# Reading a minibinder's interface with a DUF5082 protein

Our target is a DUF5082 domain-containing protein from Shouchella, and the sequence we use may represent just one domain of it. The site is helical, with a hydrophobic patch flanked by lysines and arginines.

Here is the target: MSDLQSVIQSMREVQQRLDNSSKTIFGLAKAKAESEKAYKIALRQEILTLKAAGHPATLILELAKGNEKIASLRLDRDIARETYKAGLDAMNNLRTEASLLQSILRWQNDMGS

And here is our starting minibinder, 77 residues long: SREAELYAELLGEAAIIAETADIDELPKLIYELLKERKKELPGVDLEQVKKDMVEKAEEEEVKEAVAEVVDKFIAEQ

The predicted pose of the binder on its target:
Amino acid sequence: MSDLQSVIQSMREVQQRLDNSSKTIFGLAKAKAESEKAYKIALRQEILTLKAAGHPATLILELAKGNEKIASLRLDRDIARETYKAGLDAMNNLRTEASLLQSILRWQNDMGS
Amino acid sequence: SREAELYAELLGEAAIIAETADIDELPKLIYELLKERKKELPGVDLEQVKKDMVEKAEEEEVKEAVAEVVDKFIAEQ
């Protein structure tokens, strides 16, 4: 009785965490996409400036990435990417936990019959 | 040498495209780059170009797109 009630309560808690995680991951995906866009736009603009200044194609990307503004945006993008990955990993761990709890509940029911 | 400089410029331009282009536009831009630069490097080893472009790309999705478009270009030559 208390073991079954404990499993059910754990499932409810995991279910609530999955709902919250789903909302969070959507926001993280949006932040990732926005940061990637901001970096690409700024990088393209700096590349055009360097081309107009006569820098060769072999050096332009390296020079652009060394620009302080571009480096900051690249860091923001990398952070947003890693944050999104961590959110996905956390959600997958919750799904695994939910699947385990479901199996435990089925096993307990089968023993009762 | 002039050929080595043109090859380095090809790889430089490809790297710029790989870093700045949207993933769905990347194949078109690389294909057009290859088409134009092949005129200056008619004897170039396109399999080596593919390998070098893929190596320079940072992201796996970009590496795959680059490899696919270069293979398409080779097949259509």
């Amino acid at each position: 009785m208390s073991d079954l009630q404990s499993v059910i309560q754990s499932m409810r808690e995991v279910q609530q965490r999955l709902d919250n995680s789903s909302k969070t991951i959507f926001g993280l995906a949006k932040a990732k996409a926005e940061s990637e866009k901001a970096y690409k736009i700024a990088l393209r603009q700096e590349i055009l400036t360097l081309k107009a200044a006569g820098h060769p194609a072999t050096l332009i990307l390296e020079l652009a990435k060394g620009n302080e503004k571009i480096a900051s945006l690249r860091l923001d993008r990398d952070i947003a990417r890693e944050t999104y990955k961590a959110g996905l990993d956390a959600m997958n761990n919750l799904r695994t936990e939910a699947s385990l709890l479901q199996s435990i509940l089925r096993w307990q029911n089968d023993m009762g019959s | 040498s002039r050929e080595a400089e043109l090859y380095a410029e090809l790889l430089g331009e490809a790297a710029i495209i790989a870093e700045t282009a949207d993933i769905d536009e990347l194949p078109k831009l690389i294909y057009e780059l290859l088409k134009e630069r092949k005129k200056e490097l008619p004897g170039v080893d396109l399999e080596q170009v593919k390998k070098d472009m893929v190596e320079k790309a940072e992201e796996e999705e970009v590496k795959e797109a680059v490899a696919e478009v270069v293979d398409k270009f080779i097949a259509e030559q």

All the structures and binding effects we discuss are computed predictions, and none has been measured.

At the outset, the binder's first helix lays I16, E19 and T20 against target L43, I47, I60 and L61. Binder E19 also forms salt bridges, as do the loop residues E58 and E59. Each mutant is compared with the parent, meaning the best design so far, and a mutation is carried forward only if it ranks better.

## E58R

We begin with a charge reversal at binder E58, a loop glutamate that forms salt bridges with target K65 and R74. The mutant ranks worse. Arginine finds no lasting contact, probably because the basic side chains that attract glutamate now repel its replacement.

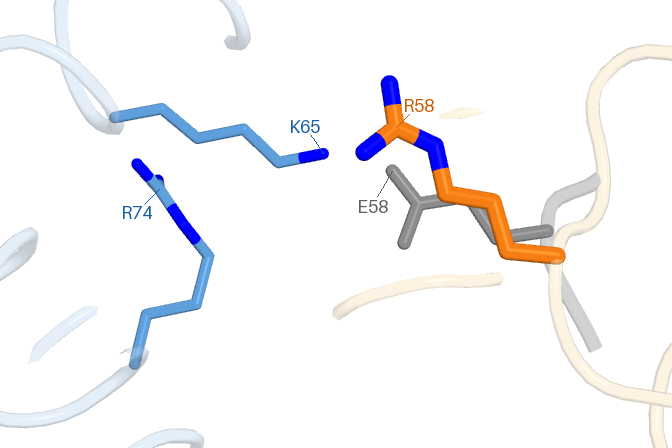
E58R beside target K65 and R74, with the old side chain in gray, the new one in orange and target residues in blue. In every panel, a dashed line is a polar contact in that particular model; the text counts only contacts that most of the models share.

## I16L

Binder I16, on the first helix, rests against target I47 and I60. With its isomer leucine in place, predicted affinity falls. Leucine keeps target I60 but trades I47 for A57. Binder T20 picks up target I47, while binder E19 loses its hydrogen bond to target Y39 and its packing with L43 and K65. Moving a side-chain branch seems enough to disturb the neighbors' fit.

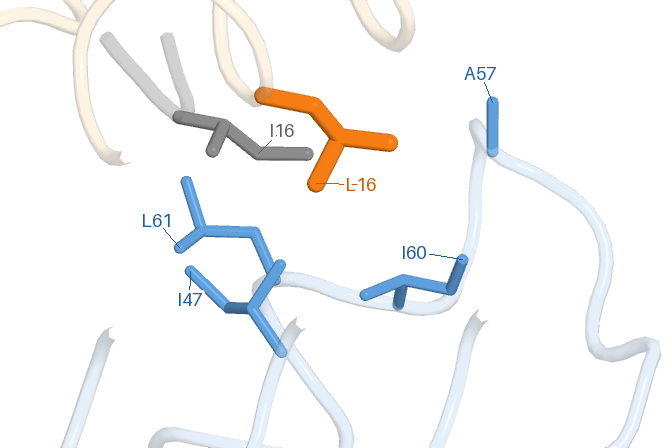
I16L among target I47, A57, I60 and L61.

## G12A

A turn earlier on that helix, binder G12 only grazes target A57. Alanine adds a methyl group, and the mutant ranks higher, becoming our parent. The methyl sits against target T58, and binder I16 gains contact with target L61. Filling a small gap may help, as may alanine's greater preference for a helix; we cannot separate the two here.

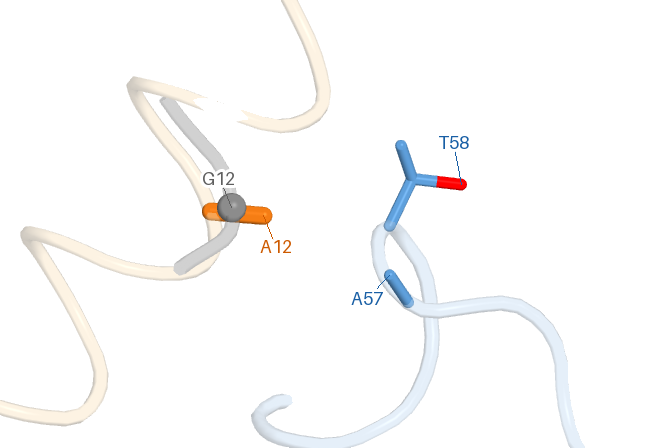
G12A with target A57 and T58.

## A8P

Now proline replaces binder A8, a first-helix residue that brushes target T58. The ranking is essentially unchanged. Proline makes the same glancing contact, although binder T20 loses its packing against target R44. Proline usually strains a helix, and the contacts do not explain why it is tolerated here.

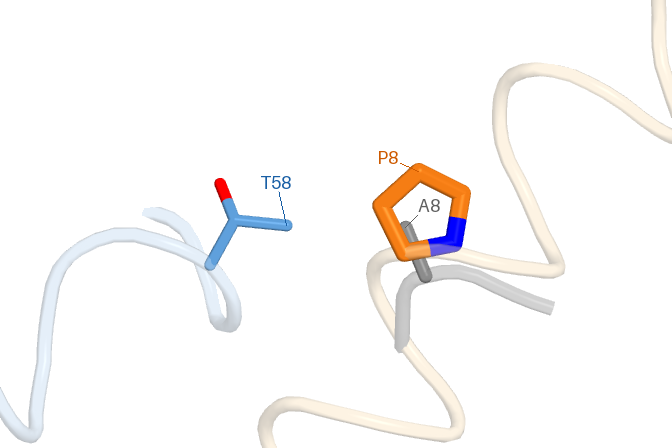
A8P next to target T58.

## K56L

Binder K56, on the third helix, has no consistent partner on the target. Changing it to leucine leaves predicted affinity about where it was. Leucine has no partner either, so this position probably lies outside the working interface.

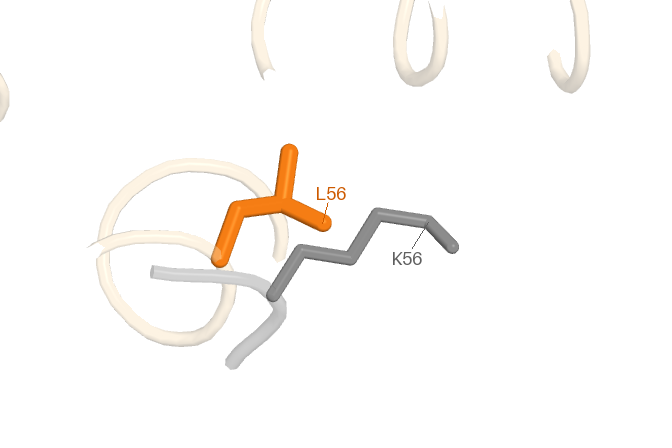
K56L, with no target residue near enough to show.

## A12E

Back on the first helix, binder A12, which lies against target T58, becomes glutamate. This mutation is computed to be unfavorable. Glutamate keeps the T58 contact and even hydrogen bonds to the backbone of target L61, but binder E19 stops packing against that leucine. The new bond may not repay the cost of fitting a longer, charged group into a snug space.

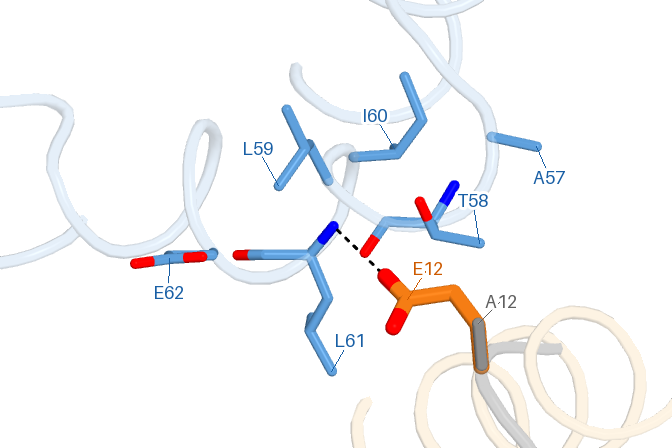
A12E alongside the target stretch from A57 to E62.

## E59Q

Binder E59, in a loop, leans on target R81 and forms a salt bridge with it, while sitting near the like-charged target E36. Glutamine removes the charge, and the mutant ranks level with the parent. The packing survives, while the bridge and the repulsion both disappear. Perhaps those two effects roughly cancel.

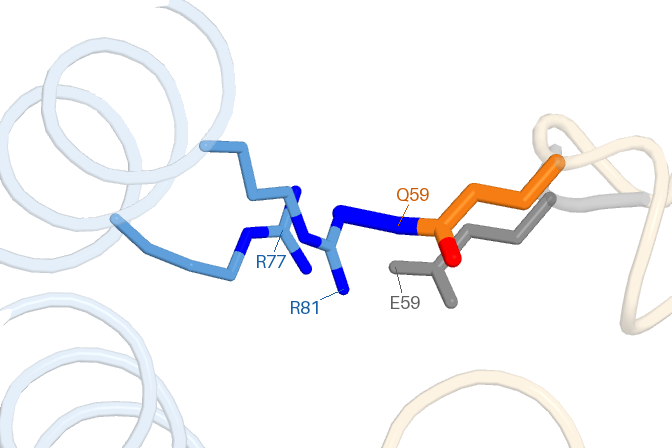
E59Q with target R77 and R81.

## E19L

Binder E19, on the first helix, lies against target Y39, L43, L61 and K65, hydrogen bonds to Y39, and pairs its charge with K65 and R77. What does leucine do in its place?

Predicted affinity falls sharply. Leucine meets target L43, I47 and L61 but cannot make the polar interactions. Despite some new packing nearby, binder E13 loses a bridge to target K51, binder T20 leaves target L43, and binder A21 loses its backbone hydrogen bond to target K40. Hydrophobic contact apparently cannot replace the network that this glutamate organizes.

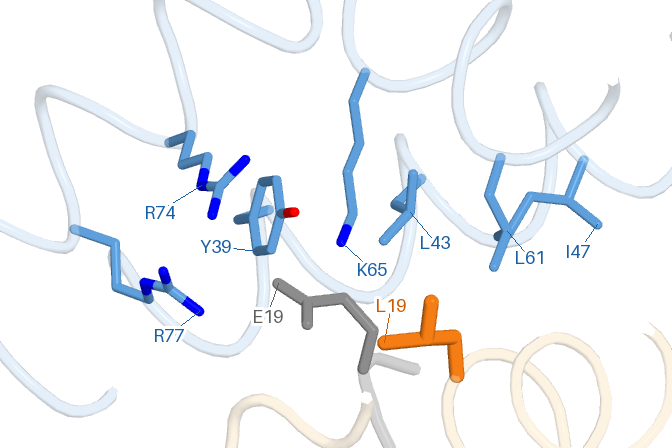
E19L surrounded by target Y39, L43, I47, L61, K65, R74 and R77.

## E58L

Next, leucine replaces binder E58, the loop partner of target K65 and R74. The result ranks lower. Leucine makes no stable contact, and binder T20 no longer packs against target R44. Since a neutral residue also costs something here, the lost attraction likely matters in itself, apart from any repulsion that arginine brings.

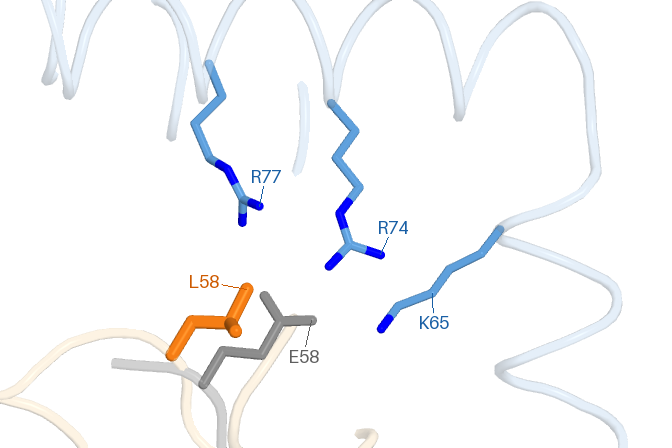
E58L near target K65, R74 and R77.

## E13D

In this parent, binder E13 reaches from the first helix to form a salt bridge with target K51. Aspartate carries the same charge on a shorter arm. Predicted affinity holds about steady. The bridge is gone and nothing replaces it, which suggests that it contributes little, as is common for ion pairs exposed to water.

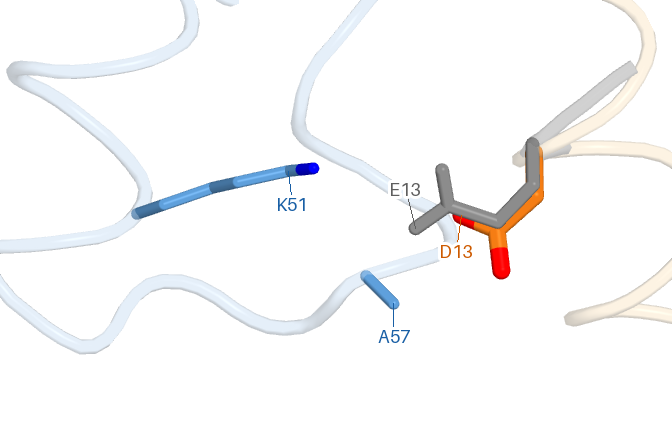
E13D with target K51 and A57.

## E59F

We return to binder E59, paired with target R81 and close to target E36, and this time it becomes phenylalanine. Predicted affinity rises, so E59F joins G12A in the parent.

The ring lies against target R77 and R81, and binder E61 takes over the salt bridge to R81. Arginine offers both an aliphatic stem and a flat, charged head for an aromatic ring to rest on. Because removing the charge with glutamine makes little difference, the gain probably comes from the ring's packing, the relocated bridge, or both.

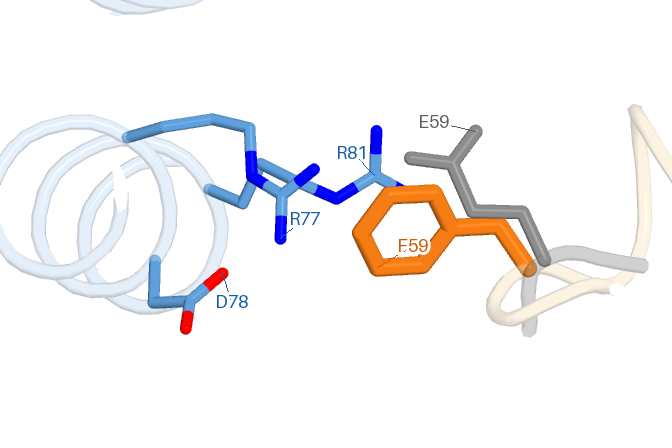
E59F beside target R77, D78 and R81.

## I23E

Binder I23, in the loop after the first helix, makes only faint contact with target K40. With glutamate there, the mutant ranks about the same. The contact stays faint and no salt bridge forms, so merely placing an acid in the neighborhood of a lysine seems insufficient.

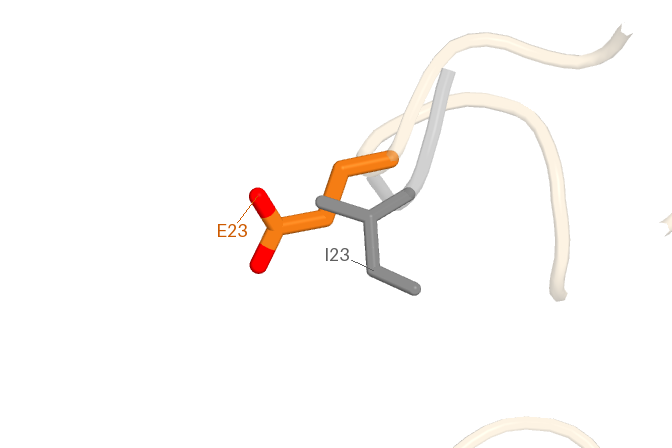
I23E, with no target residue within drawing range.

## E61W

On the fourth helix, binder E61 now bridges to target R81 and sits near the acidic target E36. Substituting tryptophan is computed to be unfavorable. The large ring finds no settled contact. Elsewhere, binder D22 gains a bridge to target K40, while binder E58 comes close to the like charge of target D78. The lost R81 bridge and this new repulsion may outweigh the gains.

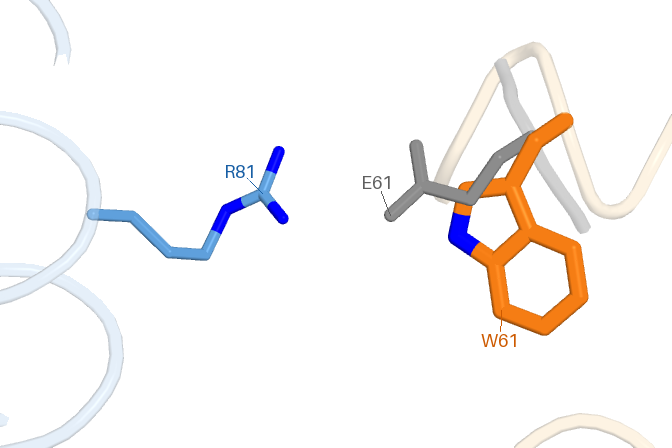
E61W with target R81.

## F59D

Now aspartate replaces binder F59, the loop residue resting on target R77 and R81. This mutant ranks worse. Aspartate forms its own salt bridge with R81, but the ring's packing goes, and so does the bridge from binder E61. The parent's likely advantage is that it gives R81 both a surface to rest on and a countercharge.

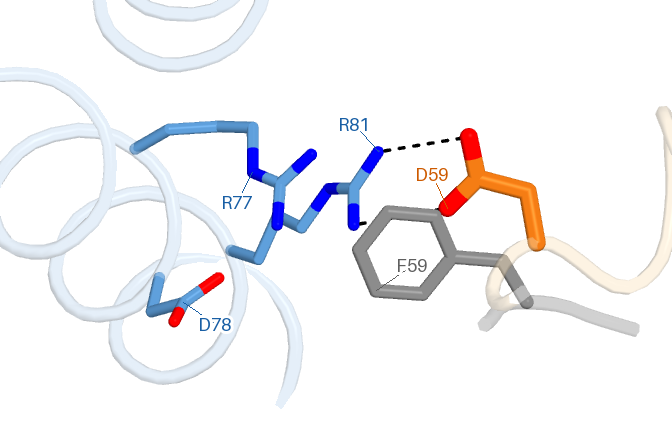
F59D near target R77, D78 and R81.

## D22L

Binder D22, in the loop following the first helix, just skims target K40. When it becomes leucine, the design ranks far lower. The binder can no longer be placed reliably on the target, so we have no new contacts to read. The old, light contact does not explain such a drop. Aspartate might shape the loop or supply useful negative charge, but that is conjecture.

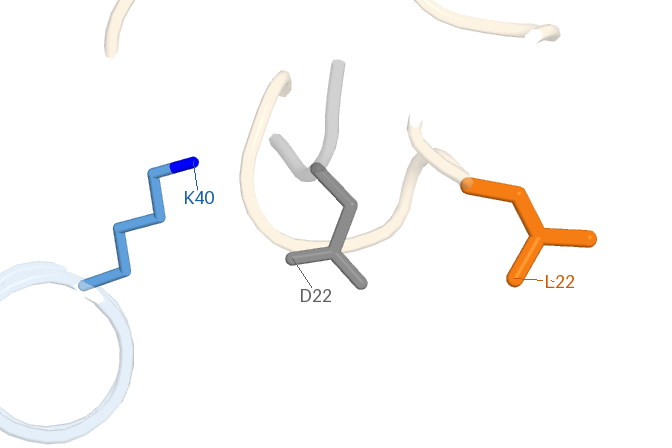
D22L near target K40, with the mutant superimposed on the parent's pose.

## E58W

In the current parent, the loop glutamate at binder position 58 pairs with target R74 and R77. Changing it to tryptophan is computed to be strongly unfavorable. The ring only grazes target R74, R77 and D78, although binder E19 gains a bridge to R74. As with arginine and leucine, losing the acid is the likely problem, and bulk may add to it.

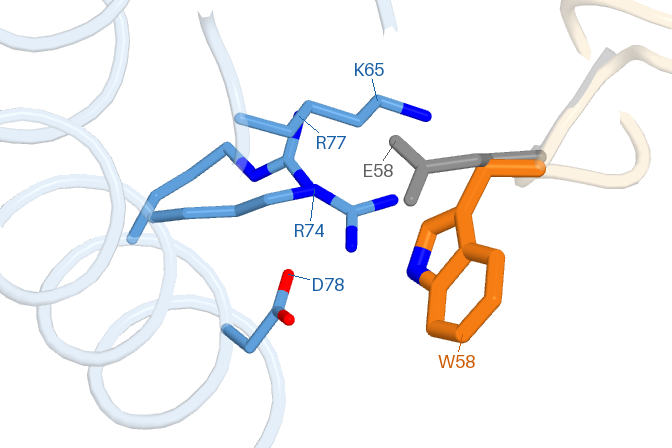
E58W among target K65, R74, R77 and D78.

## A21E

Binder A21, just past the first helix, makes a backbone hydrogen bond to target K40. Glutamate adds length and a negative charge. Predicted affinity falls steeply, and no trustworthy bound arrangement emerges. Without one the cause is uncertain, but a larger side chain may crowd a place where the backbone approaches the target closely.

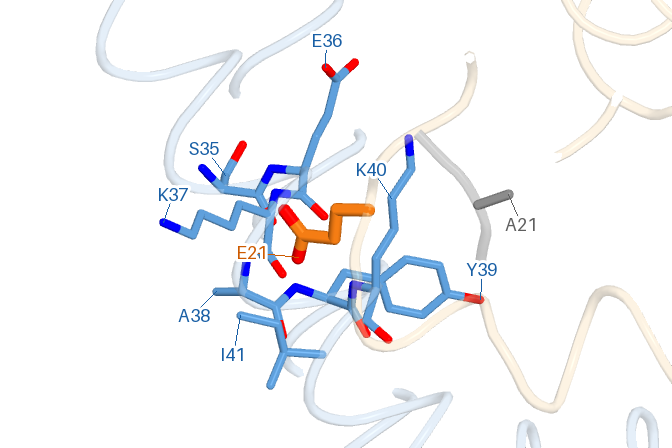
A21E overlaid on the parent's pose, beside target residues S35 through I41, including K40.

## What this target wants from a binder

The best design overall carries G12A/E59F. It ranks far better than the start, and its interface is predicted with confidence.

Here is its sequence: SREAELYAELLAEAAIIAETADIDELPKLIYELLKERKKELPGVDLEQVKKDMVEKAEFEEVKEAVAEVVDKFIAEQ

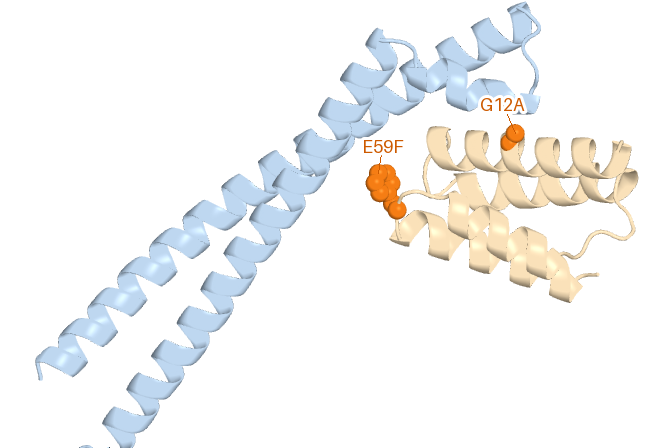
The whole final complex, with the target in pale blue, the binder in pale orange and the G12A/E59F side chains as orange spheres.

Along the binder's first helix, the predictions favor a close fit to the hydrophobic patch: alanine at 12 over glycine or glutamate, and isoleucine at 16 over leucine, against target I47, I60 and L61. Binder T20 contacts target L43 and R44, though no mutant tests it.

For the target's basic residues, they favor glutamate at binder 19, facing target K65 and R77, and at binder 58, facing target R74 and R77. They also favor an aromatic ring at binder 59, lying on target R77 and R81, with glutamate at binder 61 supplying the countercharge. In the loop near target K40, they favor keeping binder A21 and D22. Binder positions 8, 13, 23 and 56 each tolerate the one substitution tried.

What the predictions warn against is trading the acids at binder 19, 22, 58 or 61 for hydrophobic groups, reversing the charge at 58, and putting a long acidic side chain at 12 or 21. Even on this basic surface, the predicted value of a negative charge depends on exactly where it sits.